A lone tryptophan closes the chain of our target, a transcriptional antiterminator from Gammaproteobacteria (possibly just one domain of it). It lies at the edge of a site where a helix meets a strand, and the binder facing that site is a nanobody. All structures and outcomes here are computed, with no measured affinity behind them.

Target sequence: MTSHISCDAHDYFEIVCMRRSLIKVTTYNNQEYKGVPYSIDIIERKERLKIETYKGSESILLIDIIKLEAIGNKVTAHNFCVEW

Starting nanobody: QVQLQESGGGLVQAGGSLRLSCAASGHTSSIYAMGWFRQAPGKEREFVGAIYMDSGIRSYADSVKDRFTISRDNAKNTVYLEMNNLKPEDTAVYYCAAILERVPFPNDPSLYNYWGQGTQVTVSS

Predicted structure:
């Protein structure tokens, strides 16, 4: 896989949406978003993570994300940190 | 047809650091991902982290995510595990392993085709 948002990374975004995990994402400019993801949408040919935060729904370009953490799950294997 | 050789294990005091290496040889271009596992006495083999060779994406178990870092040397087919702020609970035999085929989550040891012989890490209190 040679893309900047590879299939390897995309799988992690898909699974946290399916599980409705509590996550923290960090973008390249050090912005952090904490909440429950619910979908990945394509808008103007760009993939965006939709996440429900305490302040409301946010939309984050996948290409801008440099770290994804799944946290607070009772099943240990559902908690992880992925970075790229 | 892939051989894996770990090195860098040893005895270290709590709070210390250690860097493990895993040198891959043979048909290394076929490796999809390389992972680190560990096994303490009386416990099951535990996923520590992995790196996808083409994408460079790194995945970590929650227990080590802020203390351990995986990297690779592009020139030598060597993967490293940098372990910082070591705790006695990190004491284990550490294994390097390789997957030859695409998998979405490399945390299951049954997915790995090749294994190193392991290197002992002992963290004293």
């Amino acid at each position: 896989m040679t893309s900047h948002i590879s299939c390897d990374a995309h799988d992690y975004f898909e699974i946290v949406c399916m599980r409705r995990s509590l996550i923290k994402v960090t973008t390249y400019n050090n912005q952090e978003y904490k909440g429950v993801p619910y979908s990945i949408d394509i808008i103007e040919r760009k993939e965006r993570l939709k996440i429900e935060t305490y302040k409301g729904s946010e939309s984050i370009l996948l290409i801008d994300i440099i770290k994804l953490e799944a946290i607070g799950n009772k099943v240990t294997a559902h908690n992880f940190c992925v970075e790229w | 047809q892939v051989q894996l050789q770990e090195s860098g294990g040893g005895l270290v005091q709590a709070g210390g650091s250690l860097r493990l290496s895993c040198a891959a040889s043979g048909h290394t271009s076929s490796i999809y991902a390389m992972g680190w596992f560990r096994q303490a006495p009386g416990k099951e083999r535990e996923f520590v982290g992995a790196i996808y060779m083409d994408s460079g994406i790194r995945s970590y178990a929650d227990s080590v995510k802020d203390r351990f870092t995986i990297s690779r040397d592009n020139a030598k087919n060597t993967v490293y595990l940098e372990m910082n702020n070591l705790k006695p609970e990190d004491t284990a035999v550490y294994y390097c392993a390789a997957i030859l085929e695409r998998v979405p989550f490399p945390n299951d040891p049954s997915l790995y085709n090749y294994w190193g012989q392991g290197t002992q890490v002992t963290v004293s209190s």

Numbering runs sequentially along each chain, without an antibody scheme. Edited residues are always the nanobody's, and the residues they touch are the target's. Each variant is built on and compared with the current lead, initially the starting design.

S59, in CDR2, hydrogen bonds to the target's Y12. How does S59->H compare with the current lead in affinity?

Prediction: It outperforms the starting design and becomes the current lead. Histidine keeps the hydrogen bond and packs against Y12, F80 and V82, probably filling space between helix and strand that serine leaves open.

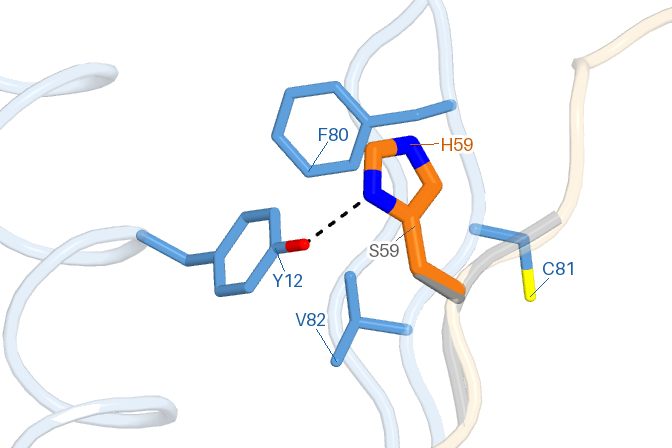
S59->H beside target Y12, F80 and V82, with the old side chain gray, the new one orange and target residues blue. The close-ups each come from a single predicted structure, whose polar contacts are dashed; the discussion ignores those that don't recur across predictions.

F105, in CDR3, rests against D11, Y12 and I15 on the target's helix. Is the F105->Y variant a weaker or stronger partner?

Prediction: Weaker, it appears. Tyrosine leaves D11, reaches F80 and hydrogen bonds to the backbone of A77. The new bond may not repay the cost of shifting the ring and burying a hydroxyl.

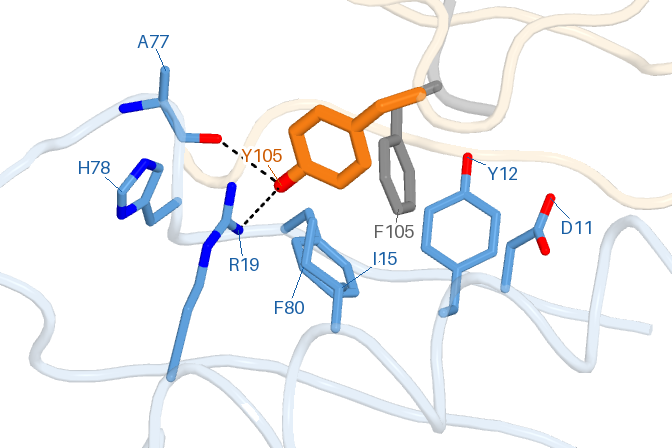
F105->Y with target D11, Y12, I15, A77 and F80.

Y32, in CDR1, hydrogen bonds to D8, while P104, in CDR3, lies against D11. Should Y32->H/P104->E be a priority to make?

Prediction: No, expected binding falls. Histidine keeps the D8 bond, and glutamate settles against I15. Another acid near D11, or the loss of proline's rigidity, could be responsible, but the two edits cannot be separated.

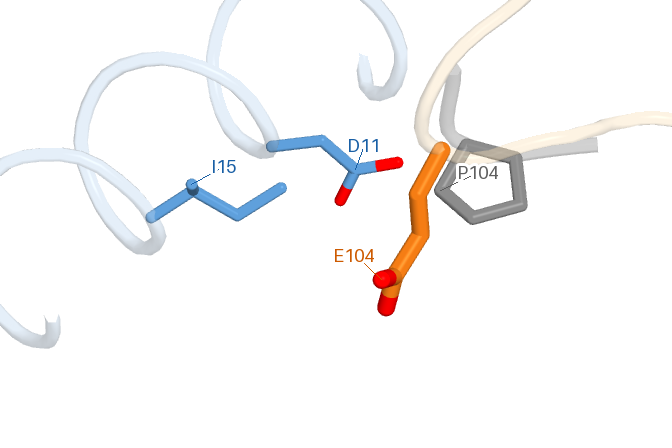
P104->E with target D11 and I15.

R58, in CDR2, pairs backbone to backbone with E83 and also forms a salt bridge with it. Does R58->S bind tighter, looser or the same?

Prediction: Much looser. The backbone pairing survives, but the salt bridge goes and the nanobody's D66 now sits near E83. A short, neutral residue probably leaves this acidic patch poorly covered.

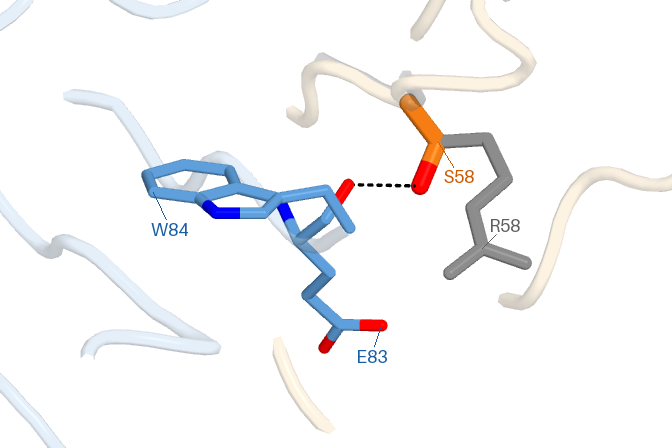
R58->S with target E83 and W84.

I57, in CDR2, nestles against D8, A9 and the terminal tryptophan, W84. How does I57->V measure up?

Prediction: It surpasses the current lead and takes its place. Valine keeps all three partners, while the nanobody's S55 gains contact with D8, and its R58 and Y60 with E83. One carbon fewer may let the loop sit closer.

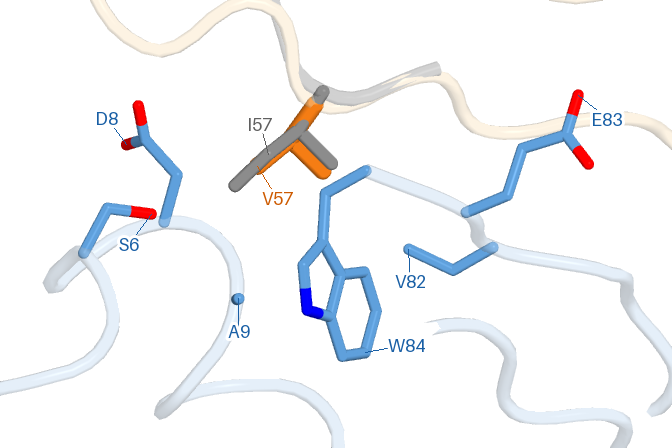
I57->V with target D8, A9 and W84.

V57 now touches D8, A9 and W84, and H59 touches Y12, F80 and V82. Does V57->P/H59->S make a weaker or stronger partner?

Prediction: Far weaker, it seems. Proline holds only A9, and serine keeps its Y12 bond but packs only on V82. Both positions lose packing, so neither can take sole blame.

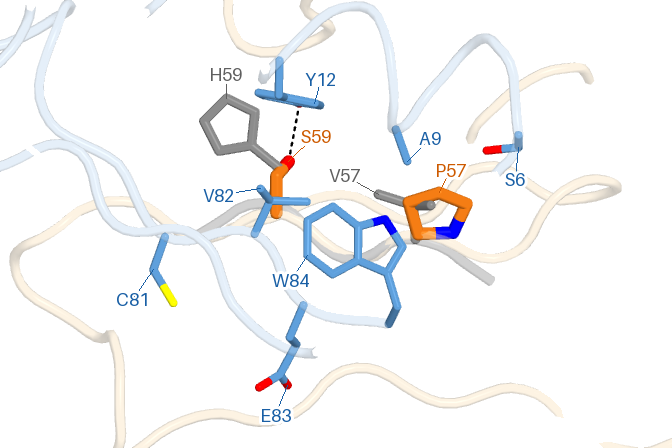
V57->P/H59->S with target A9, Y12, V82 and W84.

Neither M53 in CDR2 nor S110 in CDR3 touches the target steadily. Does M53->W/S110->D deserve priority?

Prediction: No, modelled binding drops. The new residues make no steady contact either, and the nanobody's P104 slips off D11. The contacts offer little explanation.

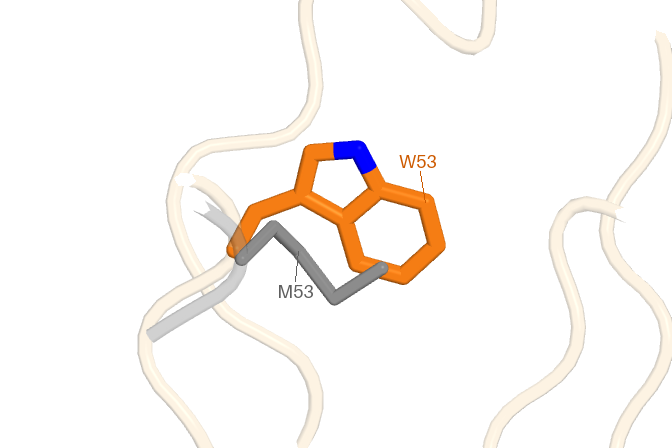
M53->W, with no target residue close enough to draw.

S55, in CDR2, hydrogen bonds to and packs against D8, while R58 lies along E83. What is the verdict on S55->R/R58->H?

Prediction: Far looser. The model cannot place this variant with confidence, so its contacts are unknown. Crowding at 55 and poorer cover for E83 are both plausible.

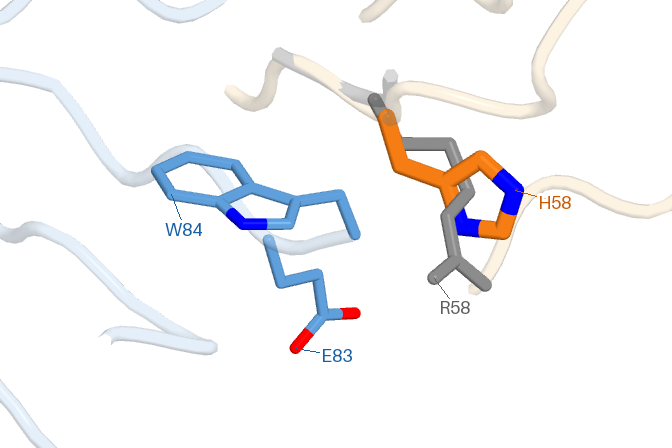
R58->H with target E83 and W84.

With S55 still bonded to D8, how does S55->L compare with the current lead?

Prediction: It falls far short. Leucine gives up D8 and touches S6 instead. A small hydroxyl group probably suits the neighboring carboxylate much better than a bulky hydrocarbon.

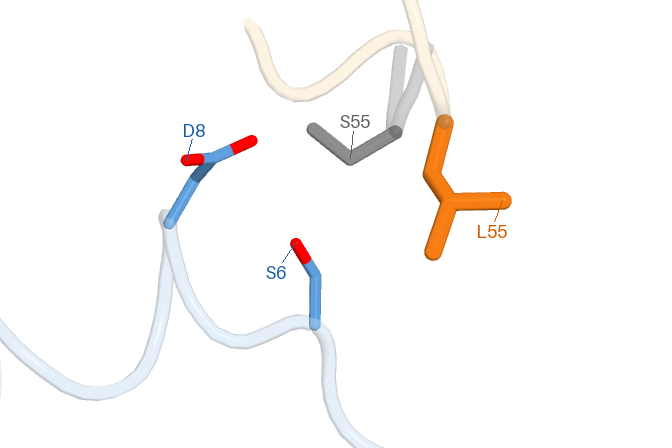
S55->L with target S6 and D8.

V57 packs among D8, A9 and W84. Is V57->S weaker or stronger?

Prediction: Much weaker, apparently. Serine trades that packing for hydrogen bonds to D8 and W84, and the nanobody's Y32 and S55 each lose an interaction with D8. The spot seems to favor a compact hydrophobic group.

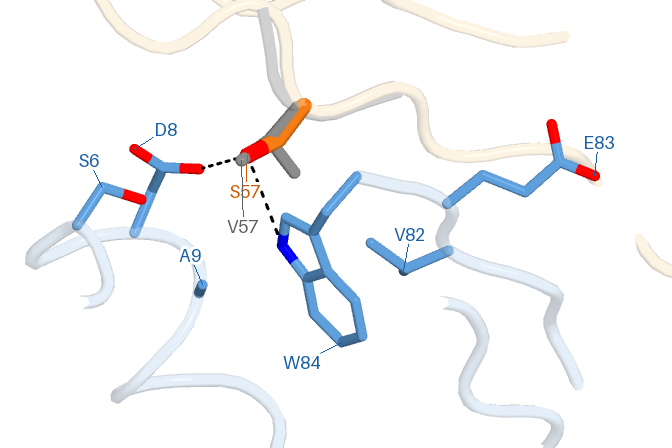
V57->S with target D8, A9 and W84.

Y52, in CDR2, leans on D8 and Y12 and hydrogen bonds to Y12. Should Y52->F move up the queue?

Prediction: There is no particular reason, as computed binding barely changes, and the current lead stays. Phenylalanine loses the bond but keeps the packing, suggesting that the ring does most of the work.

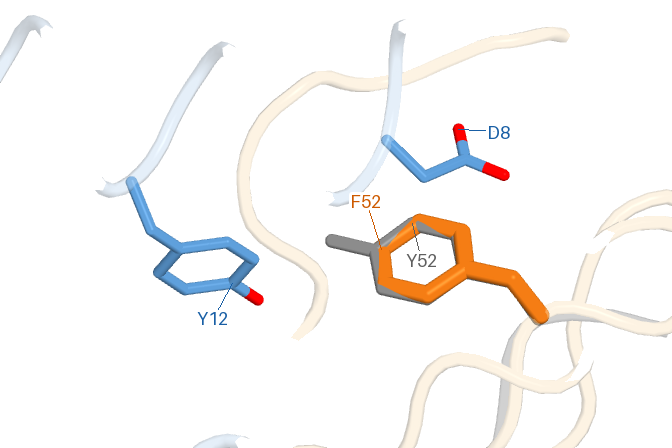
Y52->F with target D8 and Y12.

E101, in CDR3, has no steady partner, and F105 touches D11, Y12 and I15. Is E101->R/F105->Y tighter, looser or the same?

Prediction: About the same, so neither edit is kept. Tyrosine again reaches F80 and the A77 backbone, while arginine finds no steady contact. Arginine may offset tyrosine's earlier cost, though the lead has also changed since then.

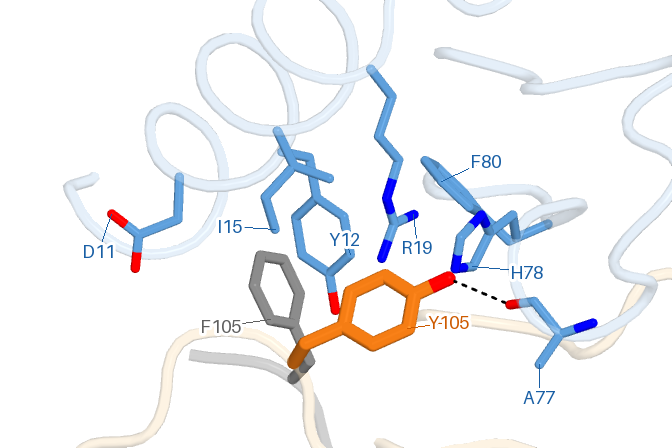
F105->Y with target Y12, I15, A77 and F80.

Like E101, the nearby V103 makes no steady target contact. Where does E101->R/V103->T stand against the current lead?

Prediction: It comes out ahead, and both edits carry forward. Neither new residue touches the target steadily, but the nanobody's Y32 gains packing on D8 and its P104 on I15, while its F105 leaves D11. A more positive CDR3 may suit the acidic helix, or the loop may settle differently; neither edit is isolated.

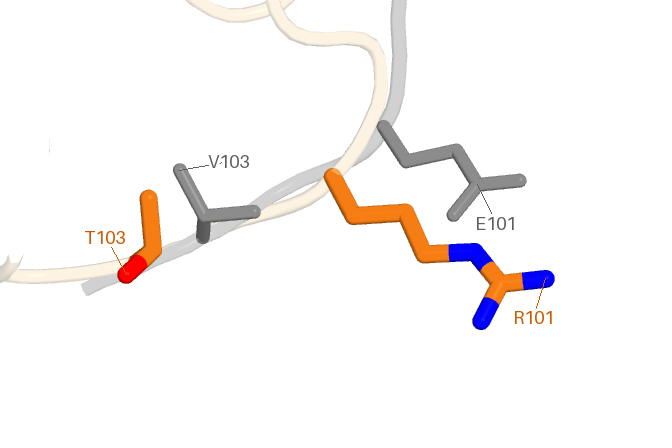
E101->R/V103->T, with no target residue close enough to draw.

R58 meets E83 through backbone pairing, packing and a salt bridge. Is R58->K a weaker or stronger partner?

Prediction: Apparently neither, so arginine stays. Lysine keeps the pairing and packing without the salt bridge. Set beside serine, this suggests that a long, positive side chain matters more than that particular bridge.

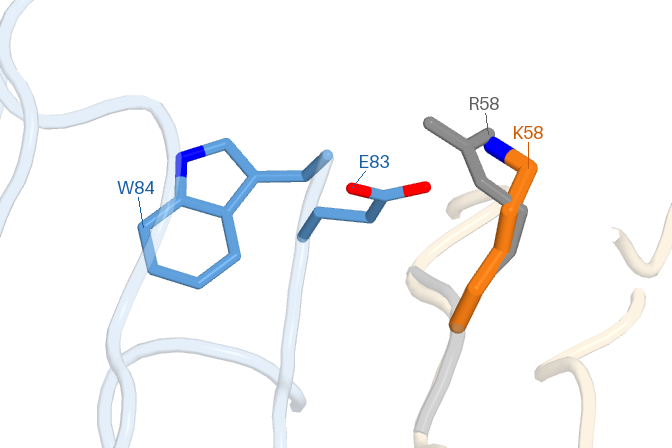
R58->K with target E83 and W84.

Y32 bonds to and packs on D8, and P104 covers D11 and I15. Is Y32->A/P104->I worth prioritizing?

Prediction: No, expected binding falls sharply. Alanine loses D8, while isoleucine adds Y12 and the nanobody's F105 loses I15. Either the missing tyrosine or a disturbed CDR3 could explain it.

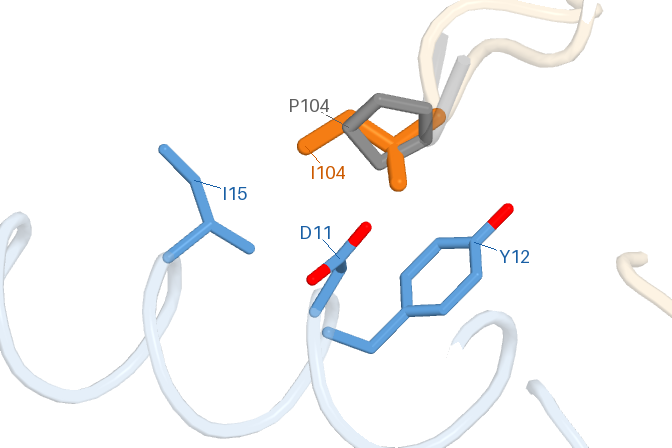
P104->I with target D11, Y12 and I15.

H59 bridges Y12, F80 and V82, while N107, in CDR3, only grazes A77. What is the verdict on H59->S/N107->T?

Prediction: Much looser. Serine merely brushes Y12, C81 and V82, and threonine still grazes A77. Losing histidine is the likelier cause, given its earlier benefit alone, although threonine may contribute.

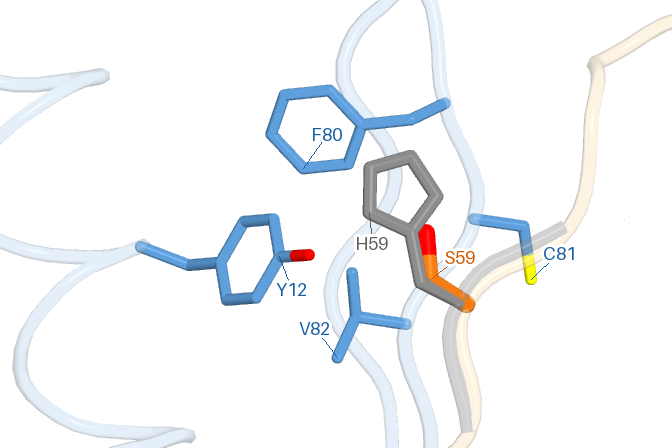
H59->S with target Y12, F80, C81 and V82.

The ring of Y52 lies against both D8 and Y12. How does Y52->R fare against the current lead?

Prediction: It trails by a wide margin. Arginine bonds to S6 and forms a salt bridge with D8, but it abandons Y12, and the nanobody's S55 loses D8. Charge pairing seems a poor substitute for the ring.

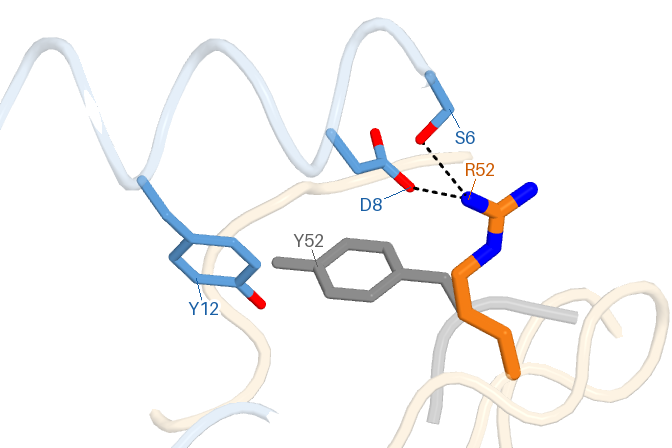
Y52->R with target S6, D8 and Y12.

Y32 holds D8, while R102, in CDR3, packs on C7 and forms a salt bridge with D11. Is Y32->R/R102->I weaker or stronger?

Prediction: Far weaker, it appears. The new arginine finds no steady partner, and isoleucine only skims D8. Two holds on the helix vanish together, and either loss could matter.

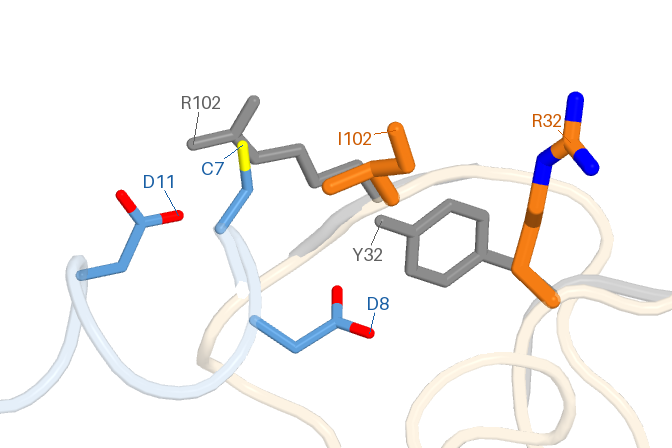
Y32->R/R102->I with target C7, D8 and D11.

With R102 engaging C7 and D11, should R102->L get priority?

Prediction: No, modelled binding drops steeply. Leucine loses both partners and hardly reaches D8, and the nanobody's Y32 stops packing there. Arginine's reach and charge probably anchor CDR3 to the helix.

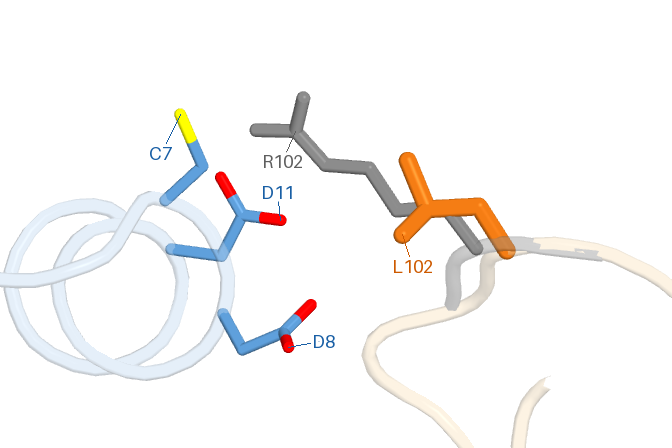
R102->L with target C7, D8 and D11.

The best design overall carries I57->V/S59->H/E101->R/V103->T. It is predicted to bind far better than the start, with a confidently modelled interface.

Final nanobody: QVQLQESGGGLVQAGGSLRLSCAASGHTSSIYAMGWFRQAPGKEREFVGAIYMDSGVRHYADSVKDRFTISRDNAKNTVYLEMNNLKPEDTAVYYCAAILRRTPFPNDPSLYNYWGQGTQVTVSS

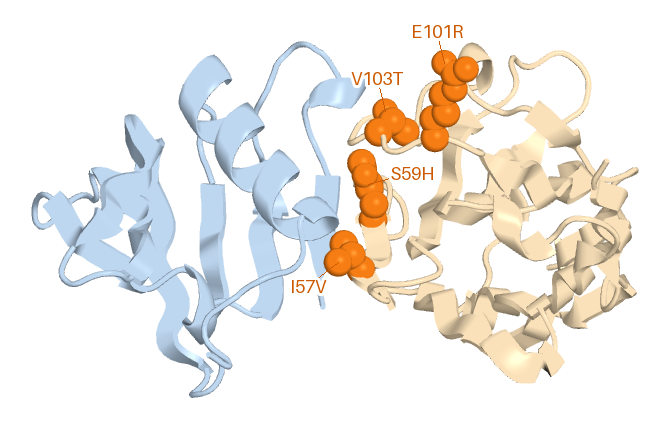
The final complex, with the target pale blue, the nanobody pale orange and side chains that differ from the start as orange spheres.

For this target, the predictions favor a close-fitting CDR2: an aromatic ring at 52 against D8 and Y12, a small hydrogen-bonding serine at 55, valine at 57 beside A9 and W84, and histidine at 59 across Y12, F80 and V82. Position 58 takes arginine or lysine along E83, where it and the framework's Y60 pair with the target's strand.

On the helix, they favor arginine at 102 for D11 and, more tentatively, phenylalanine at 105 for I15. Tyrosine at 32, proline at 104 and the R101/T103 pair are worth keeping, though that evidence comes from combined edits. They disfavor a bulky hydrophobe at 55, serine at 57 or 58, leucine at 102, and trading the ring at 52 for a salt bridge.